Target, flavodoxin: MKDIATRLQNNKNQWLASQVEGGYPTKESLKGRDLYLEAQSSCHLEPLEASHESASDIEWHLVDFHRLTIMFSILQSKRWANEKDQQLIVEFLTQIIVEPAQSLYLGFLKGDPIAAAMLCQEGETTLISDITCDNETCLIDSDLLAASLIQSVGIATNSQIWLEKR

Starting minibinder: MKLTKKQEEILERIFSKLYGNEEITEEDLEELEELLKEVKEEDILIAYEIKHMFVHAYKQYKKARQ

Co-folded model of the target and the binder:
């Protein structure tokens, strides 16, 4: 149901913010947190059909060690056009220490990291959030990317899937 | 940038502690800080990776002292 997806979204944003406060906060990482949360206030949730068409040739990998977390953070920073803002977002997101409840993914096309997303679940509900594609190398629609991630992870066909949209 | 053998051994040892449930010590944190100073200006990606390991180690160090 949408109220579960909204709770997942709120929990995800609170978890991200807590990574800085419980980590090693810097002036830049705190500004990056504020910048990220400001952008989140204009996001909305849309259902994604389990049978939705998926992007082909995307190889999805769970972010499970330090180098992949840095790649994820850099890709996510491309959501902001201003280079100074991008640097603040990288400072914020590199505070993340991954946990089982909040999965971070990188999407590779022909060996190049071109996409990133987050995935979390509660019961039969899945939220895909923070879906990003590098604009200079990837013009793939977010629904197509999300569907390919769902297939790659093997999310059950009877799951309720929600996509966070900007 | 290419890390020296000694630098790689420090990272591998602390990485093993982080994922092997071994206690992170103040000495481990100091070693990561020193390593970051050694690489900081030469390779930004490696510096970010070491900084991320420090954040992870610091969180684990603090958690054990609660």
């Amino acid at each position: 149901m949408k109220d579960i997806a909204t709770r997942l979204q709120n929990n995800k944003n609170q978890w991200l913010a807590s990574q800085v406060e419980g980590g090693y906060p810097t002036k830049e990482s705190l500004k990056g947190r504020d910048l990220y949360l400001e952008a989140q206030s204009s996001c909305h949730l849309e259902p994604l059909e389990a049978s939705h068409e998926s992007a082909s040739d995307i190889e999805w990998h769970l972010v499970d060690f330090h180098r992949l977390t840095i790649m994820f953070s850099i890709l996510q920073s491309k959501r902001w056009a201003n280079e100074k803002d991008q640097q603040l977002i990288v400072e914020f997101l590199t505070q993340i220490i991954v946990e089982p409840a909040q999965s971070l993914y990188l999407g590779f096309l022909k060996g190049d990291p071109i996409a990133a997303a987050m995935l979390c679940q509660e019961g039969e509900t899945t939220l895909i959030s923070d879906i990003t594609c590098d604009n200079e190398t990837c013009l793939i629609d977010s629904d197509l990317l999300a569907a390919s991630l769902i297939q790659s992870v093997g999310i059950a066909t009877n799951s309720q899937i929600w996509l966070e949209k900007r | 940038m290419k890390l020296t053998k000694k630098q790689e051994e420090i990272l591998e040892r602390i990485f093993s502690k982080l994922y092997g449930n071994e206690e992170i010590t103040e000495e481990d944190l100091e070693e990561l800080e020193e390593l970051l100073k050694e690489v900081k200006e030469e390779d930004i990606l490696i510096a970010y990776e070491i900084k991320h390991m420090f954040v992870h180690a610091y969180k684990q160090y603090k958690k054990a002292r609660q």

All structures and binding outcomes here are computed predictions, not measurements.

Problem. Say whether substituting E30→K, M53→Q and H56→E in the starting binder raises predicted binding.

Solution. It doesn't; it lowers it. In the binder's third helix, M53 and H56 rest against target H66, and H56 also meets target I97, while E30 in the second helix has no lasting contact. The candidate cannot be placed reliably, so no single substitution can be blamed. The starting design remains the incumbent, the best so far, from which each candidate is made.

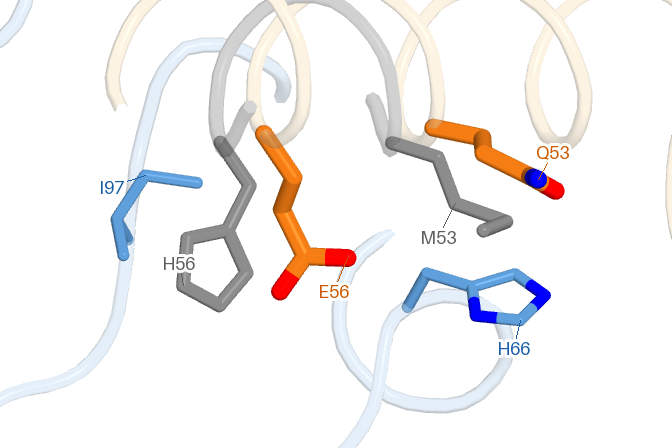
H56→E and M53→Q beside target H66 and I97, with old side chains gray, new ones orange and target residues blue. Each close-up shows one of several predicted models, with close polar atoms joined by dashes; some don't hold up in repeat predictions, and the text doesn't count them.

Problem. Does Y48→D weaken or strengthen the binder's modelled association with the target?

Solution. It weakens it. Y48, in the third helix, lies against target I70 and V90 and hydrogen-bonds to target E91. With aspartate, no dependable complex emerges. A short acid probably cannot cover that hydrophobic patch, and may be repelled by the nearby glutamate.

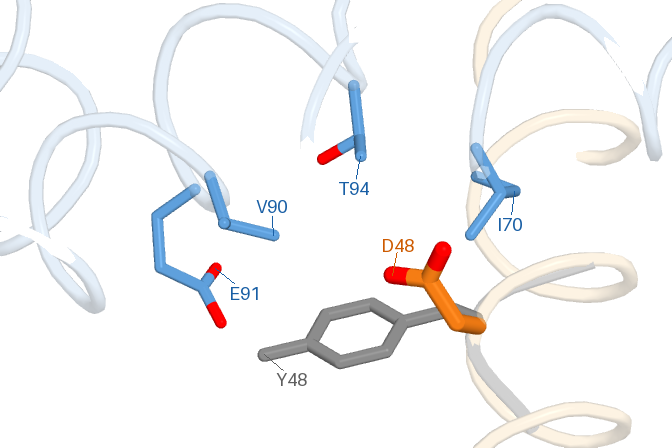
Y48→D, overlaid on the earlier design's pose, with target I70, V90, E91 and T94.

Problem. Does the candidate with E30→K, I46→K and K51→R enhance predicted binding?

Solution. Yes, it does, and it becomes the incumbent. Binder positions 30 and 46 have no persistent target contact before or after, and R51 keeps the salt bridge that lysine makes with target E91. Arginine's broader charged group may suit that pairing, but the contacts do not reveal which substitution helps.

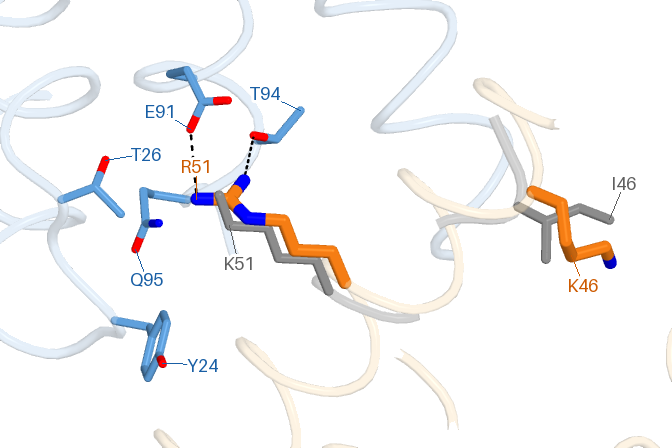
K51→R and I46→K, with target Y24, T26, E91, T94 and Q95.

Problem. Say whether L45→F raises computed binding.

Solution. It doesn't; binding is about flat. L45, in the third helix, only grazes target R67, I70 and I74, whereas the larger ring settles against all three and target M71. Binder L29 and E33 also engage target Y24, but binder F15, E49 and V55 lose packing against target H66, R67 and Q95, respectively. Gains and losses may cancel, and the incumbent keeps leucine.

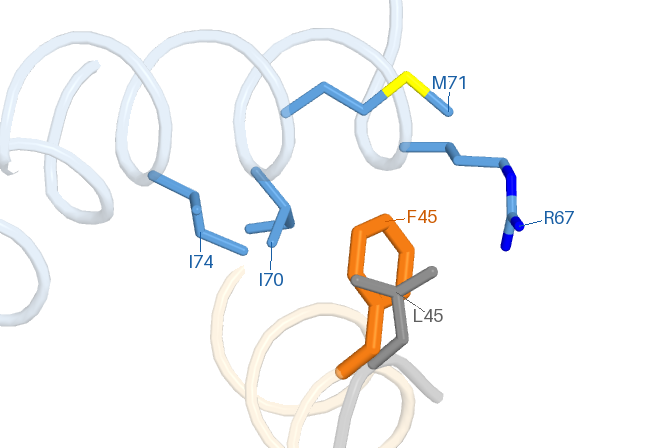
L45→F beside target R67, I70, M71 and I74.

Problem. Do Y19→K, L45→R and R51→E together weaken or strengthen the predicted association?

Solution. They weaken it greatly. In the incumbent, Y19 of the first helix leans on target H66, L45 skims target R67, I70 and I74, and R51 pairs with target E91. The candidate has no trustworthy placement. Repulsion is a plausible cause, since binder R45 would approach a target arginine and binder E51 a target glutamate.

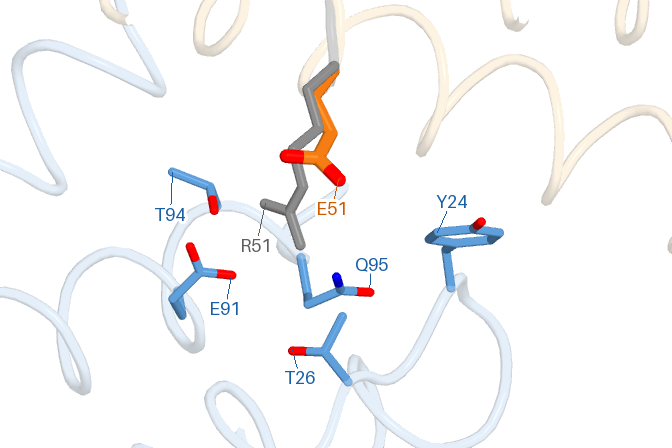
R51→E, overlaid on the earlier design's pose, with target residues including E91, T94 and Q95.

Problem. Does combining F15→G, E33→D and K59→F enhance modelled binding?

Solution. No, it reduces binding sharply, and the bound arrangement becomes uncertain. Binder K59 hydrogen-bonds to target Q19 and to the backbones of target Q19 and Q95, which a phenylalanine side chain cannot do. Glycine removes the binder F15 ring from target H66 and may loosen the first helix, while aspartate shortens a side chain that scarcely reaches target Y24. Their separate effects are unknown.

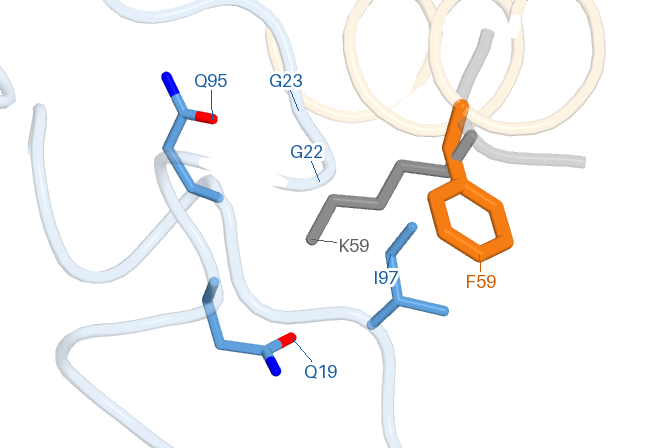
K59→F among target Q19, G22, G23, Q95 and I97.

Problem. Say whether F54→I, Y58→W and K59→Y together raise predicted binding.

Solution. They don't; they lower it a great deal. All three third-helix positions face target loops: F54 meets target Y24, Y58 meets target G23, and K59 bonds to target Q19 and Q95. No reliable complex shows what the replacements do. Bulkier rings at 58 and 59 may fit poorly where the slender lysine reaches backbone oxygens.

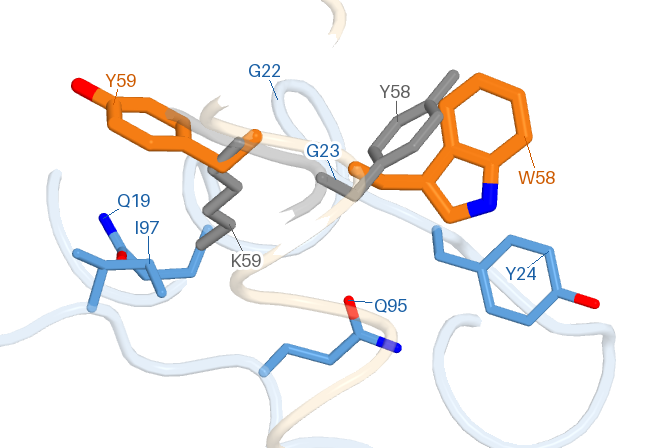
K59→Y and Y58→W, with target Q19, G22, G23, Y24, Q95 and I97.

Problem. Does the candidate with R51→K, H56→F and Q60→K weaken or strengthen the computed association?

Solution. It weakens it. Binder K51 still pairs with target E91, and position 60 still has no regular partner. F56 keeps histidine's contact with target I97 but loses target H66. That target histidine also loses its hydrogen bond with binder H52, though it gains bonds with binder Y19. Disturbing this histidine cluster may be the cost, but no substitution is isolated.

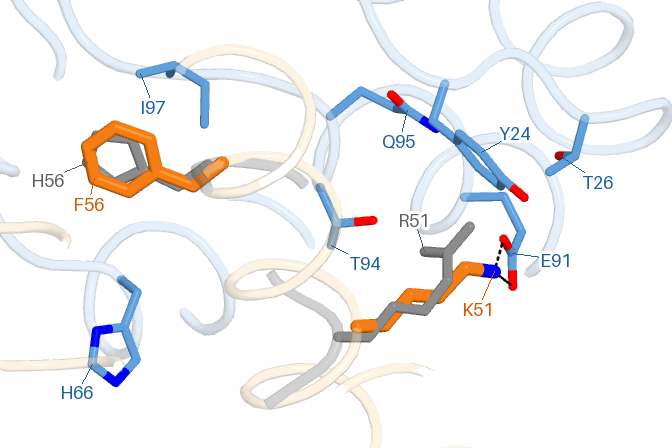
H56→F and R51→K, with target residues including H66, E91 and I97.

Problem. Does E33→N enhance predicted binding to the target?

Solution. Yes, it enhances binding, and N33 joins the incumbent. The second-helix glutamate brushes target Y24, and asparagine brushes both target Y24 and T26. Larger shifts occur elsewhere: binder E26, L29 and E49 gain packing against target G23, Y24 and H66, respectively. Meanwhile binder F15 leaves target H66, H52 leaves target T94, and E49 loses its salt bridge to target R67. A shorter, neutral side chain may let the second helix settle nearer the target loop.

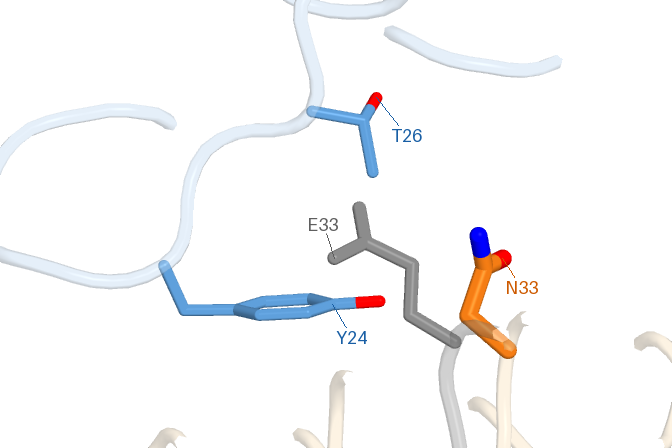
E33→N beside target Y24 and T26, with the old binder overlaid on the new pose.

Problem. Say whether H56→E alone raises modelled binding.

Solution. It doesn't; it lowers it steeply. Glutamate keeps histidine's contacts with target H66 and I97 and even adds a hydrogen bond to H66. However, the recently gained packing by binder E26, L29 and E49 disappears, while other contacts return, including the salt bridge from E49 to target R67. Holding a negative charge against an isoleucine may cost more than the hydrogen bond repays.

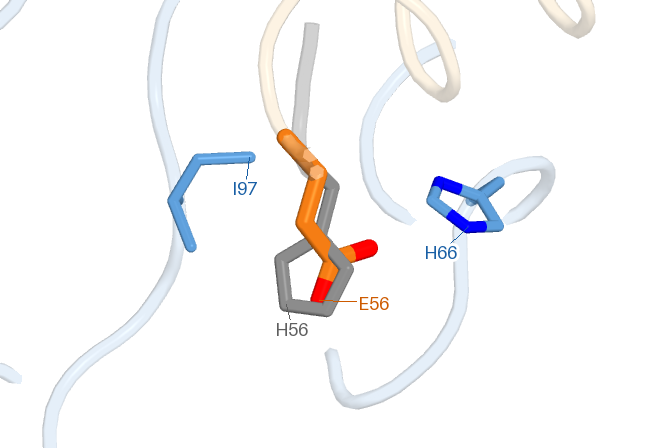
H56→E beside target H66 and I97.

Problem. Do E26→L, E49→M and K62→H weaken or strengthen the predicted association?

Solution. They weaken it markedly. Binder L26 loses glutamate's contact with target G23, M49 keeps target R67 but not H66, and position 62 stays unengaged. Binder L29 also leaves target Y24, although F15 gains target F65 and H66, and H52 gains target T94. The second helix's lost contacts and the missing acid beside target R67 could both contribute.

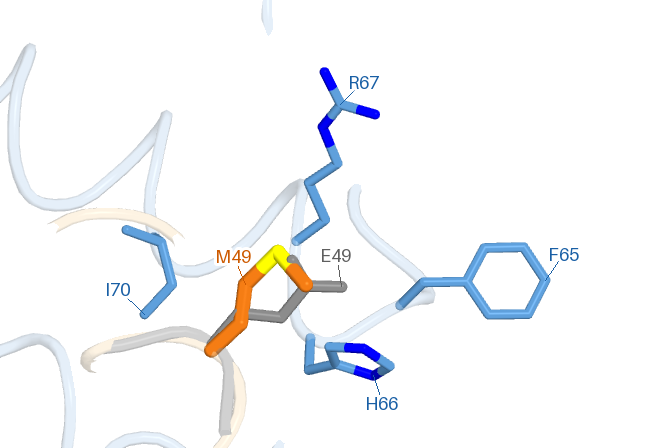
E49→M with target F65, H66, R67 and I70.

Problem. With N33 now in the binder, does L45→F enhance computed binding?

Solution. No, it reduces binding. The ring again lies against target R67, I70, M71 and I74, where leucine only skims the two isoleucines. Binder E49 regains its salt bridge, and H52 and F54 add packing, but E26 loses packing with target G23 and E49 with target H66. Filling this patch may shift the binder unfavorably elsewhere, so a substitution that is neutral in one design can hurt in another.

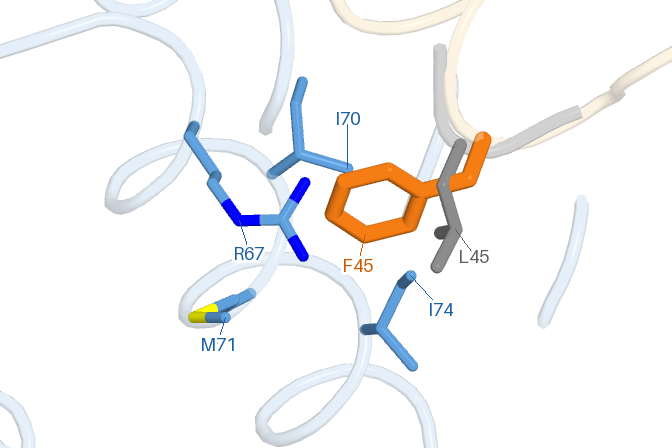
L45→F among target R67, I70, M71 and I74.

Problem. Say whether E49→G, H52→I and M53→Y together raise predicted binding.

Solution. They don't; it falls far, and no credible complex results. Binder H52 nestles among target H66, T69, I70 and I97, hydrogen-bonding to H66 and the backbone of target I96. Isoleucine's side chain can make neither bond. Glycine also removes the side chain that meets target H66 and R67, and tyrosine may crowd H66 where methionine fits, so the blame cannot be apportioned.

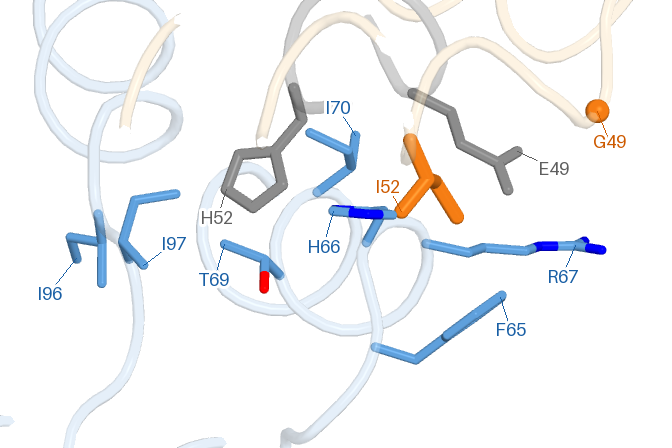
H52→I and E49→G, overlaid on the earlier design's pose, with target residues including H66, R67, I96 and I97.

Problem. Does Y58→F weaken or strengthen the modelled association?

Solution. It does neither to any clear degree. Both rings rest against target Y24, suggesting that the binder tyrosine's hydroxyl adds little here. Binder E26 loses its packing against target G23 without evident cost. The incumbent keeps Y58.

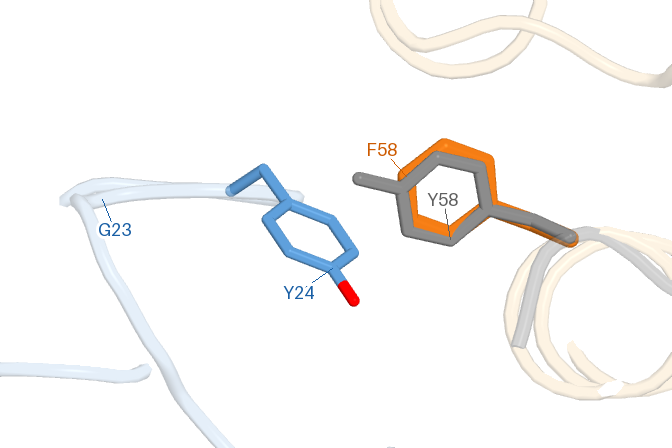
Y58→F beside target G23 and Y24.

Problem. Does the candidate with H52→V, M53→Q and V55→Y enhance predicted binding?

Solution. No, it reduces binding severely. In the incumbent, H52 bonds to target H66 and I96, M53 touches target H66, and V55 touches target Y24. The candidate's placement is too uncertain to read new contacts. Valine lacks histidine's reach and polar atoms, and tyrosine at 55 may be too large, though neither explanation is tested alone.

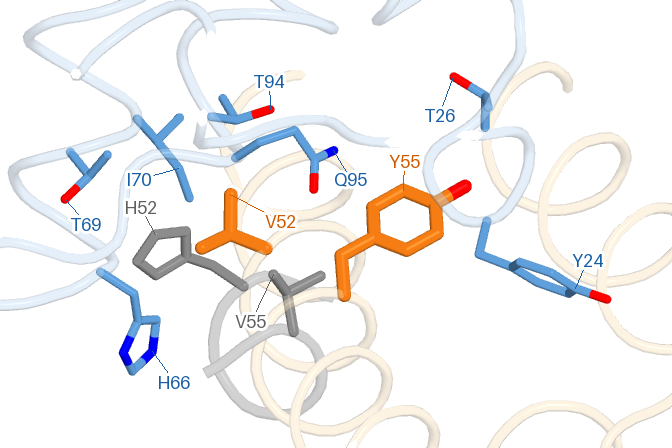
H52→V and V55→Y, with target residues including Y24, H66, T69 and I70.

Problem. Say whether K59→N raises computed binding.

Solution. It doesn't; it lowers it greatly. Lysine hydrogen-bonds to the backbones of target Q19 and Q95 and lies along target I97. Asparagine loses those bonds and only grazes target G23 and I97. New contacts from binder K30 to target Y24 and binder Y58 to target G23 do not compensate. Polarity alone seems insufficient here, and lysine's length and charged tip probably matter.

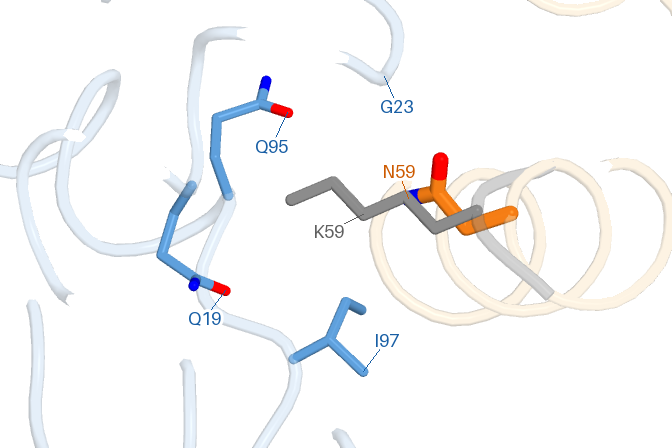
K59→N with target Q19, G23, Q95 and I97.

Problem. Does M53→Q alone weaken or strengthen the predicted association?

Solution. It strengthens it, and this candidate becomes the incumbent. Glutamine rests against target H66 as methionine does, and its amide may better suit that polar neighbor. Binder E26 and K30 gain packing against target Y24, and N33 hydrogen-bonds to that residue's backbone, while some packing against target G23, H66 and I70 is lost. The earlier candidates containing Q53 thus hide a substitution that can help on its own.

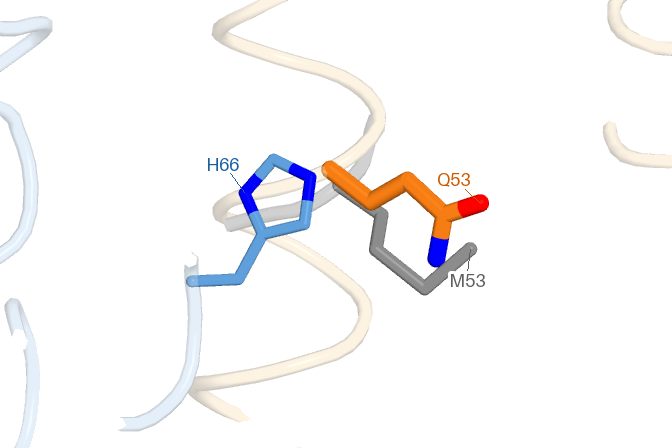
M53→Q beside target H66.

Problem. With Q53 in the binder, does H56→E enhance modelled binding?

Solution. No, it reduces binding. Glutamate again keeps the contacts with target H66 and I97 and adds a hydrogen bond to H66. Binder E26 regains packing against target G23, but N33 loses its bond to the target Y24 backbone and its contact with target T26. As before, the acid appears to unsettle the second helix's hold on the loop.

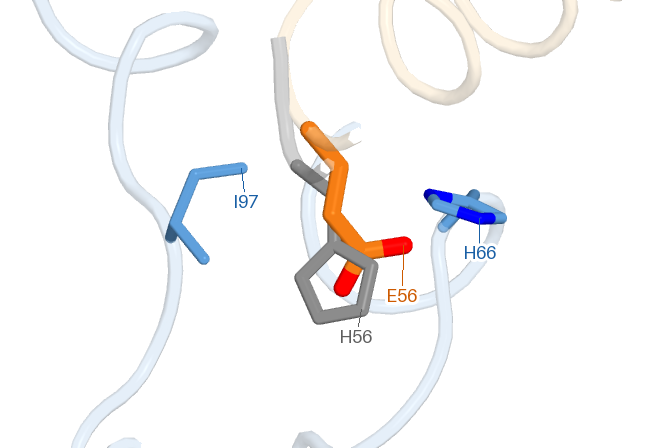
H56→E with target H66 and I97.

Problem. Say whether H52→N, Q53→L and H56→M together raise predicted binding.

Solution. They don't; they lower it by a wide margin. Binder N52 bonds to the backbones of target T94 and I96 and still touches target H66, but lacks histidine's hydrogen bond to H66 and its packing against target T69 and I97. L53 and M56 keep their predecessors' contacts. Binder E26 and L29 release the target loop around Y24, although binder F15, Y19 and F54 gain contacts. Asparagine may underfill the site, but the other substitutions could share responsibility.

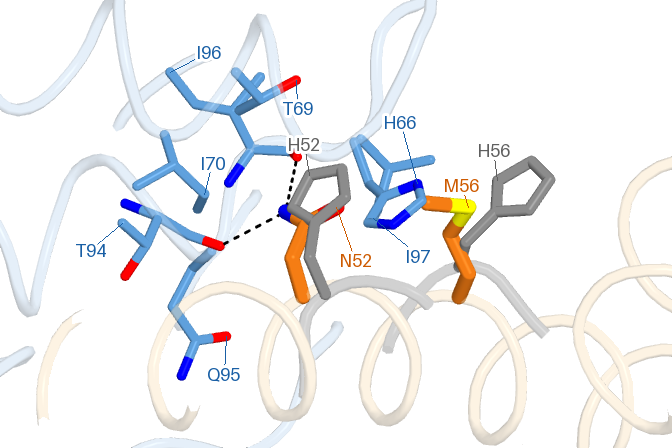
H52→N and H56→M, with target residues including H66, T69, T94, I96 and I97.

The best design overall carries E30→K, E33→N, I46→K, K51→R and M53→Q. It is predicted to bind far better than the start, with a confidently modelled interface.

Final sequence: MKLTKKQEEILERIFSKLYGNEEITEEDLKELNELLKEVKEEDILKAYEIRHQFVHAYKQYKKARQ

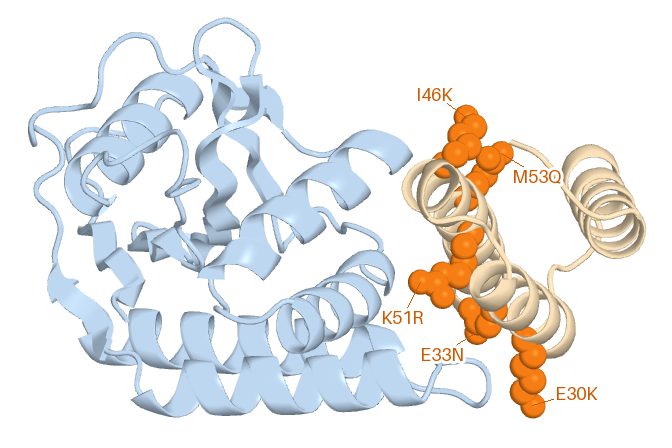
The whole final complex, with the target pale blue, the binder pale orange and the side chains that differ from the start as orange spheres.

Against flavodoxin, the predictions favor an interface carried by the binder's third helix. Single substitutions support a large ring such as Y48 over target I70 and V90, histidine at 56 against target H66 and I97, and a long, positive K59 reaching the backbones of target Q19 and Q95. They also favor glutamine at 53 beside target H66, and accept either tyrosine or phenylalanine at 58 against target Y24. Binder H52, bridging target H66 and I96, looks central, and binder R51 and E49 complement the charges of target E91 and R67, although these three positions are only ever changed alongside others.

In the second helix, the predictions favor a neutral asparagine at 33, with binder E26, L29 and K30 gathered around target Y24. They disfavor acids at binder positions 48 and 56 and a short amide at 59, and give no reward for enlarging L45 to phenylalanine. Extra local contacts are best treated with caution when they come at the expense of the binder's hold on the target's G23–T26 loop.